# Side-chain swaps in a minibinder against a four helix bundle protein

The target was a four helix bundle protein from Ignavibacteria.

Target sequence: MKVFEKQVGYGNPILTKSFEFAVDITKYYLDSVKKDFLLKDLLRQLLRSGTSIGANVSESQEAVSKKDFINKLSIALKEAKETEYWLKILNKTGVVSESDFIKLSDECSQIIRLLISILKKLKESNEL

Starting minibinder: MEVELTPEQREEVEEVARLYFRMKVEIYGLDPEELAEEKDSREFRAVIVAAIIRVKPGMSREELKEVYRSVLEER

The predicted pose of the binder on its target:
């Protein structure tokens, strides 16, 4: 196990949760575009940002330095925050039902909280 | 006679617009000039059209275009 992974509580469920979220977003996208092609462009934005979270978390596993690791996770956090915005927008426009919004927003919120916690711990370790 | 949004419907659409622009500022750091250009984007149009259909469903394409123009007029 890499040293900086131990310092930030590597083994955190972020890898699993971000992958499962990417799967959930992809399934939601595929089901939704069958129903209304007019909203395809909006749903593609949700798909892009939502799957980019897991992509950046996955890339962080191949980080070559602690700085690179922090950078990849910071990008993942930015993508998760954008996804949170898209879910709110799509819910307010009725594109995403209330039940799907609650489920996906809860998943996204958990990922945001995990990323913030990991990044805070990494920053505190640097100061030592 | 004319197809128009009620004040409540217009406010709902404007809330969506504000949320969209807040995202663009917070995530992408757009400055005022870039935000003004964003109002012409295909992405923004799709968002606003979706918001309009949400508050006033069942319009014809021509009615939707008229309402959309009304929403974009500055008042």
């Amino acid at each position: 196990m890499k040293v900086f992974e131990k310092q930030v509580g590597y083994g955190n469920p972020i890898l699993t949760k971000s992958f499962e979220f990417a799967v959930d977003i992809t399934k939601y996208y595929l089901d939704s575009v069958k129903k209304d092609f007019l909203l395809k462009d909006l749903l593609r934005q949700l798909l892009r940002s939502g799957t980019s979270i897991g992509a950046n978390v996955s890339e962080s596993q191949e980080a070559v330095s602690k700085k690179d690791f922090i950078n990849k996770l910071s990008i993942a956090l930015k993508e998760a925050k954008e996804t949170e915005y898209w879910l709110k927008i799509l819910n307010k426009t009725g594109v995403v039902s209330e039940s799907d919004f609650i489920k996906l927003s809860d998943e996204c919120s958990q990922i945001i909280r995990l990323l913030i916690s990991i990044l805070k711990k990494l920053k505190e370790s640097n100061e030592l | 006679m004319e197809v128009e949004l009620t004040p409540e419907q217009r406010e709902e659409v404007e809330e969506v617009a504000r949320l969209y622009f807040r995202m663009k500022v917070e995530i992408y750091g757009l400055d005022p000039e870039e935000l003004a250009e964003e109002k012409d984007s295909r992405e923004f149009r799709a968002v606003i059209v979706a918001a309009i259909i949400r508050v006033k469903p069942g319009m014809s394409r021509e009615e939707l275009k008229e309402v959309y123009r009304s929403v974009l007029e500055e008042r």

All structures and binding effects described here were computed, and none was measured.

## 1. E26K

In the starting design, which served as the first reference, binder E26 on helix 1 packed against target Y85 and hydrogen-bonded to it. The swap to lysine was predicted to weaken binding greatly. K26 only grazed Y85, suggesting that the tyrosine needed a hydrogen-bond acceptor, which lysine's amine cannot provide.

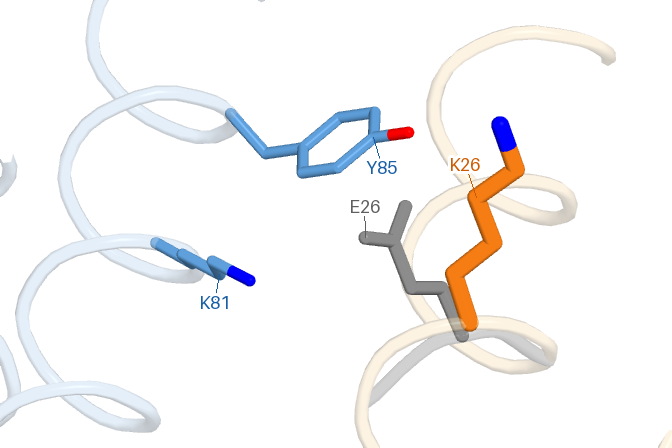
E26K beside target K81 and Y85, with the old side chain in gray, the new one in orange and target residues in blue. In every panel, a dashed line is a polar contact in that particular model; a bond that most other predictions lack is treated as absent in the text.

## 2. V16F/A50F

Binder V16 on helix 1 touched target K92 and T93, and binder A50 on helix 3 also touched T93. With both changed to phenylalanine, computed binding dropped sharply. The mutant had no reliable docked position. Two rings may have crowded this patch, but neither swap was tested alone.

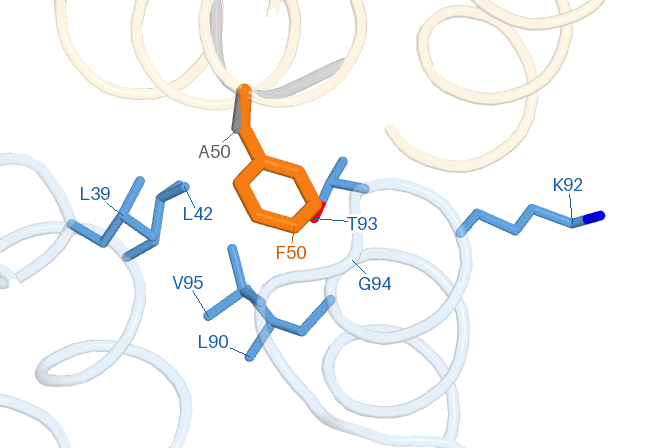
A50F overlaid on the reference pose, near target L39, L42, T93 and V95.

## 3. M23P

Binder M23, on helix 1, lay against target Y85, W86 and I89. Proline here was expected to hurt binding severely. No dependable complex emerged, probably because proline both removed a long nonpolar side chain and disrupted the helix's backbone hydrogen bonding.

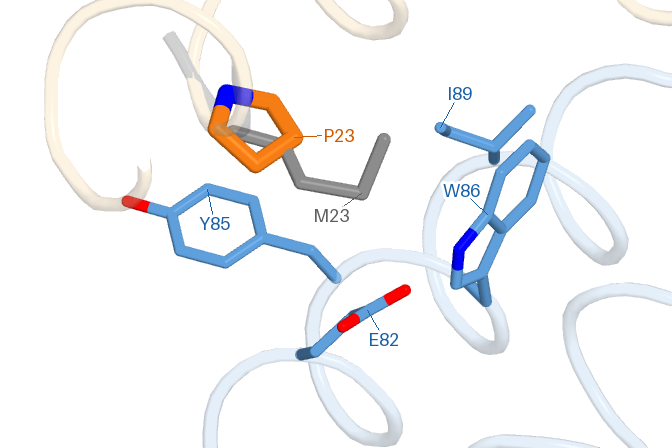
M23P with target E82, Y85, W86 and I89.

## 4. E43V

Binder E43, on helix 3, packed against target Q45 and W86. Predicted affinity rose with valine, and this mutant became the reference. V43 touched the same two residues, so the gain plausibly came from placing a nonpolar group beside the tryptophan and avoiding the cost of partly burying a charge.

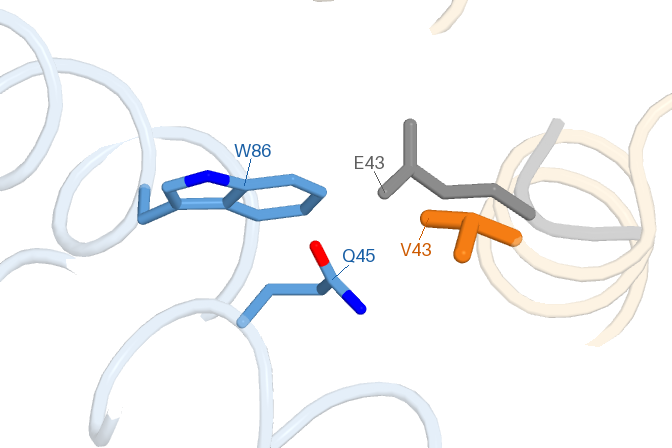
E43V with target Q45 and W86.

## 5. I27V

Binder I27, on helix 1, contacted target K78, K81, E82 and Y85, and its backbone hydrogen-bonded to K78. Shortening it to valine was predicted to weaken binding. V27 kept these neighbors but lost the hydrogen bond, so isoleucine's extra carbon may have helped seat this part of the helix.

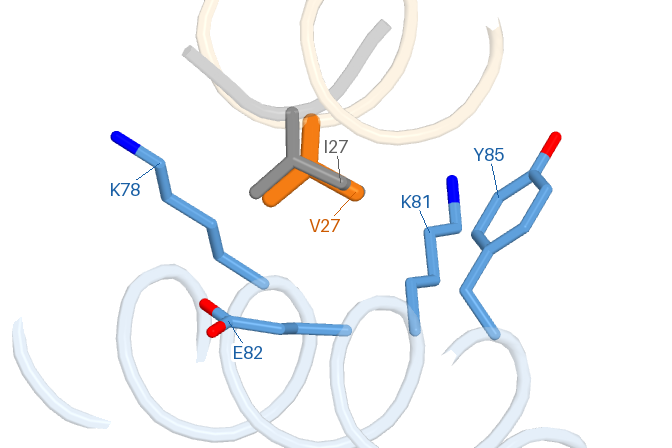
I27V with target K78, K81, E82 and Y85.

## 6. R22D/A50L

Binder R22 on helix 1 rested on target Y85, and binder A50 on target T93. Computed binding went up for the double mutant, which became the reference. D22 still touched Y85, while L50 reached target L38 and L39 as well as T93. Leucine may have filled nonpolar space, and aspartate may have suited the target's nearby lysines, but their contributions could not be separated.

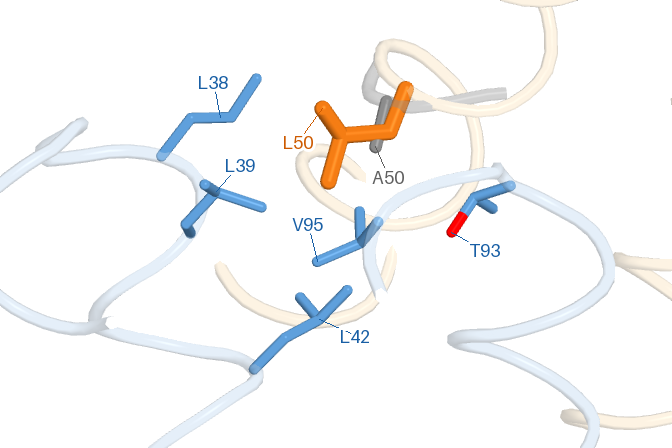
A50L with target L38, L39, L42, T93 and V95.

## 7. V16A/R42Q

Binder V16 packed against target K92 and T93. On helix 3, binder R42 formed a salt bridge with target D41, although it also lay near the like-charged target R44. Predicted affinity fell steeply, and the mutant's placement was uncertain. Reduced packing, loss of the salt bridge or both could have been responsible.

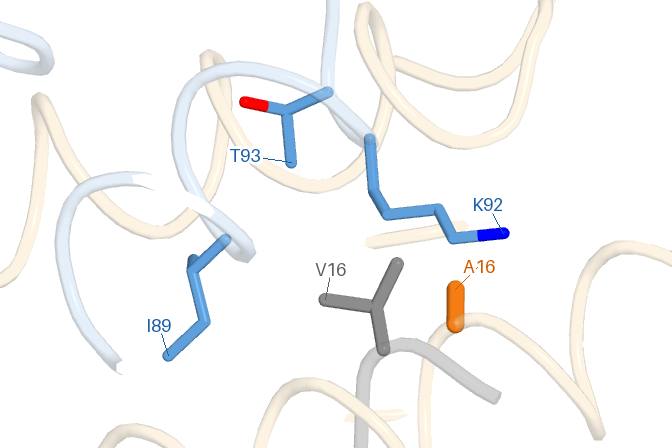
V16A overlaid on the reference pose, near target I89, K92 and T93.

## 8. Y28K/R54L

Binder Y28 on helix 1 hydrogen-bonded to target R48 and E82, while binder R54 on helix 3 lay against target T93 and G94. Together, the swaps were expected to hurt binding badly. The mutant could not be docked with confidence. Lysine may have been repelled by R48, or leucine may have replaced arginine's long reach poorly, but neither effect was isolated.

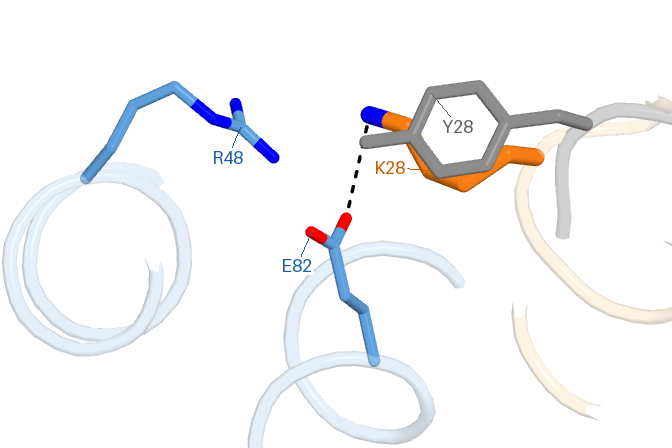
Y28K with target R48 and E82.

## 9. E12H

Binder E12, on helix 1, had no persistent contact with the target. Computed binding went down sharply with histidine. No reliable binding position was found, and the contacts did not explain why.

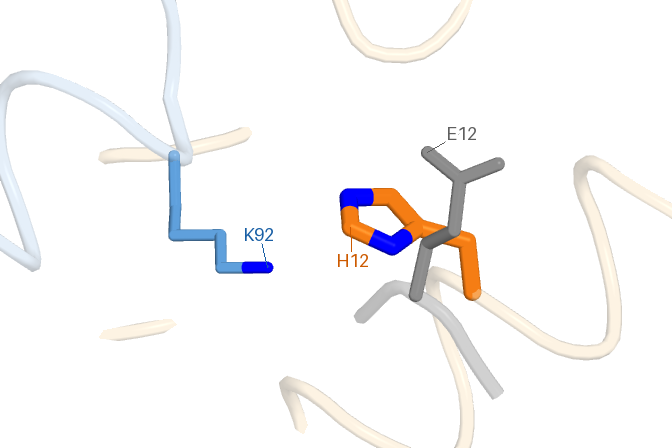
E12H overlaid on the reference pose, near target K92.

## 10. A46K

Binder A46, on helix 3, only brushed target L38 and L42. Lysine was predicted to strengthen binding and was carried into the new reference. K46 formed a salt bridge with target D41 and a hydrogen bond to the L38 backbone. Its length and charge apparently engaged polar partners that alanine could not.

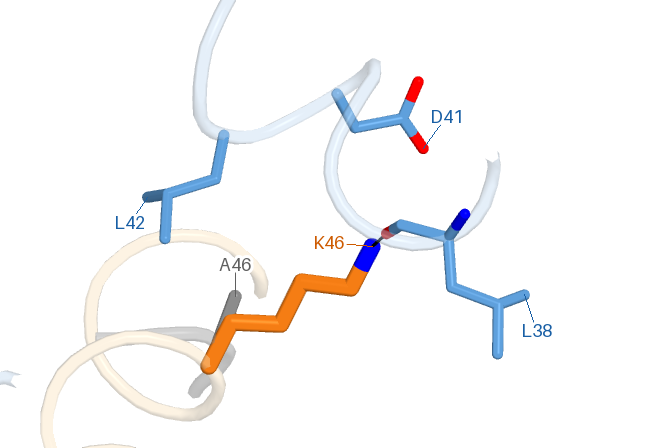
A46K with target L38, D41 and L42.

## 11. V47Y

Binder V47, on helix 3, packed against target W86 and I89. With tyrosine, predicted affinity fell a long way. Y47 kept those contacts, reached target L90 and hydrogen-bonded to target Q45 and the L42 backbone. However, binder L19, M23 and V43 lost contact with target K92, I89 and Q45, respectively. The bulky ring may have unsettled the surrounding fit, outweighing its own new bonds.

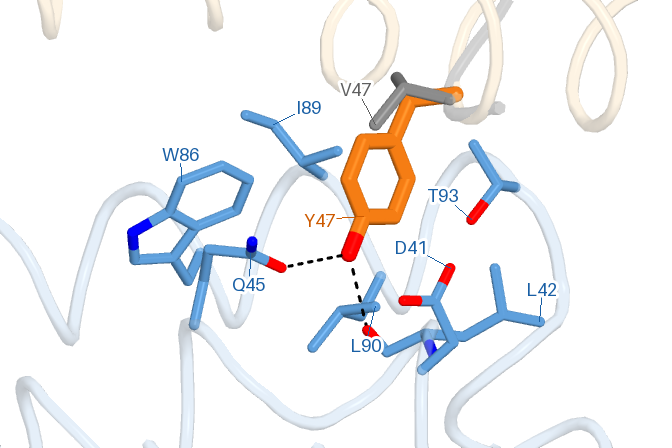
V47Y with target L42, Q45, W86, I89 and L90.

## 12. V43I

Binder V43 touched target Q45 and W86. Isoleucine left computed binding about the same, and valine was retained. I43 also reached target D41, but the site seemed equally content with either branched, nonpolar side chain.

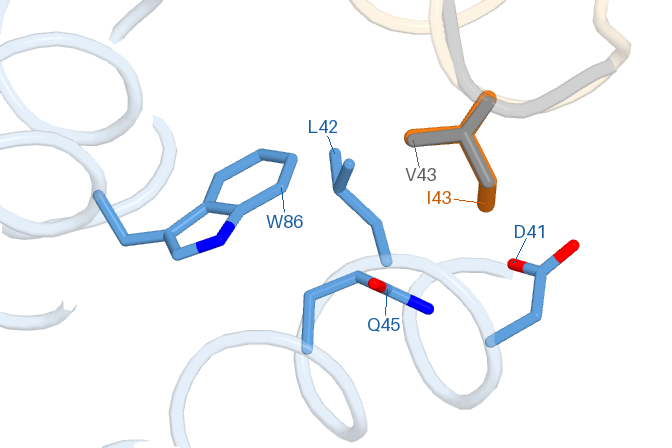
V43I with target D41, L42, Q45 and W86.

## 13. M23F

Binder M23 now contacted target E82, Y85, W86 and I89. Phenylalanine was predicted to weaken binding markedly. F23 touched the same residues, but binder I27 lost its packing against E82 and Y85, and binder Y28 gained contact with target K78. The rigid ring probably displaced its neighbors where flexible methionine had fitted among them.

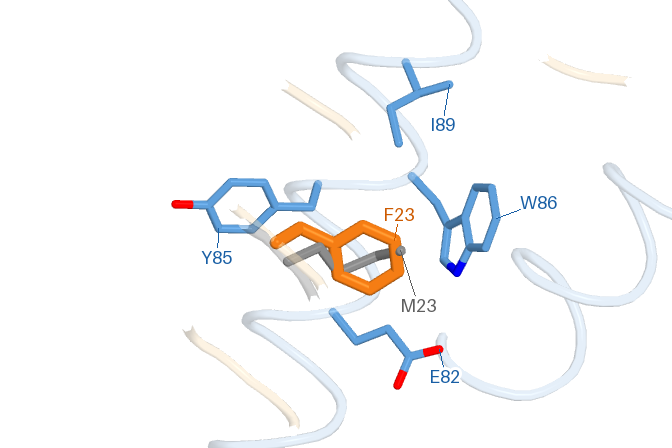
M23F with target E82, Y85, W86 and I89.

## 14. E38D

Binder E38, on helix 2, made no lasting target contact. Predicted affinity was essentially unchanged by aspartate, and the reference stood. D38 also stayed clear of the target, as seemed reasonable for a charge-preserving swap outside the interface.

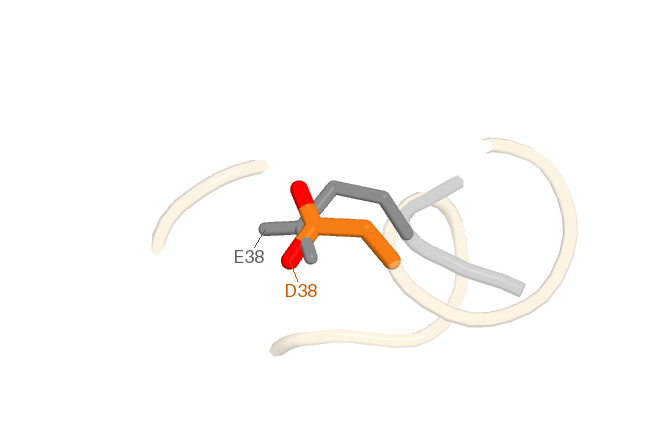
E38D, with no target residue close enough to draw.

## 15. M59L

Binder M59 sat in a loop, without a consistent partner on the target. Leucine was expected neither to help nor to hurt appreciably, and was not adopted. L59 found no partner either, which probably left the interface indifferent to the change.

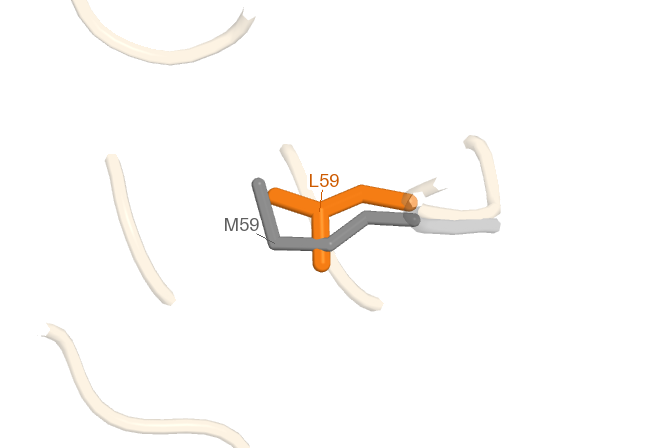
M59L, with no target residue within drawing range.

## 16. E15G

Binder E15, on helix 1, packed against target K92 and formed a salt bridge with it. Computed binding held roughly level with glycine, and the reference was kept. G15 had no stable target contact. The bridge may have been worth little, as is common for charge pairs exposed to water.

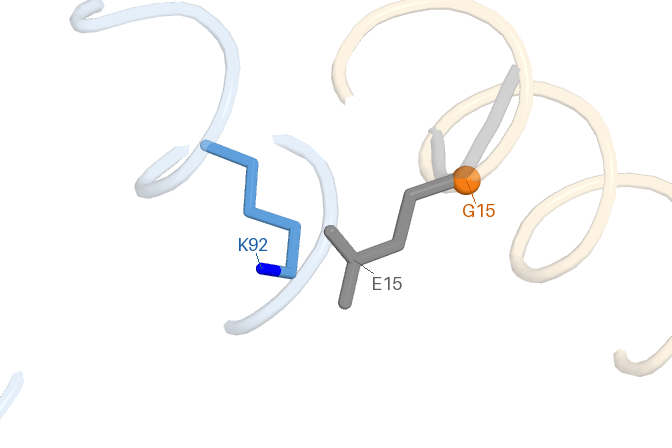
E15G with target K92.

## 17. E26D

In the reference, binder E26 formed a salt bridge with target K81 alongside its packing and hydrogen bond with target Y85. Predicted affinity hardly moved with aspartate, so glutamate stayed. D26 lost the bridge but preserved both Y85 interactions. Taken with E26K, this suggested that a carboxylate facing Y85 mattered more than reaching K81.

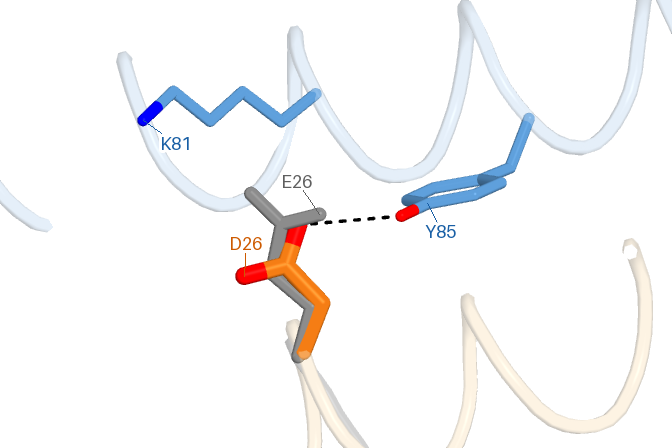
E26D with target K81 and Y85.

## What the predictions favored

The best design was mutant 10, carrying R22D/E43V/A46K/A50L, and its predicted binding was far stronger than that of the starting design.

Final minibinder: MEVELTPEQREEVEEVARLYFDMKVEIYGLDPEELAEEKDSRVFRKVIVLAIIRVKPGMSREELKEVYRSVLEER

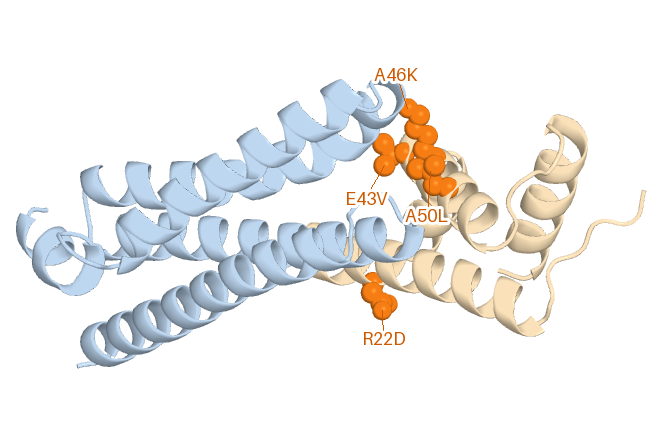
The whole final complex, with the target in pale blue, the binder in pale orange and side chains that differ from the start as orange spheres.

Binder helices 1 and 3 carried the modelled interface, which centered on target Y85, W86 and I89. There the predictions favored nonpolar side chains of moderate size: methionine at binder position 23, isoleucine at 27, valine or isoleucine at 43 and valine at 47. Binder L19 and Y20 also packed on this patch but were never varied.

Around it, the predictions favored an acidic residue at binder position 26 for target Y85, and lysine at 46 for target D41 and the L38 backbone. D22 and L50 were supported only as a pair. Binder V16, Y28, R42 and R54 seemed worth preserving, although each was changed only alongside another swap, whereas the E15 salt bridge appeared dispensable.

The swaps to avoid, on these predictions, were aromatic rings at binder positions 23 and 47, proline at 23, a shorter side chain at 27, lysine at 26 and, for reasons unknown, histidine at 12.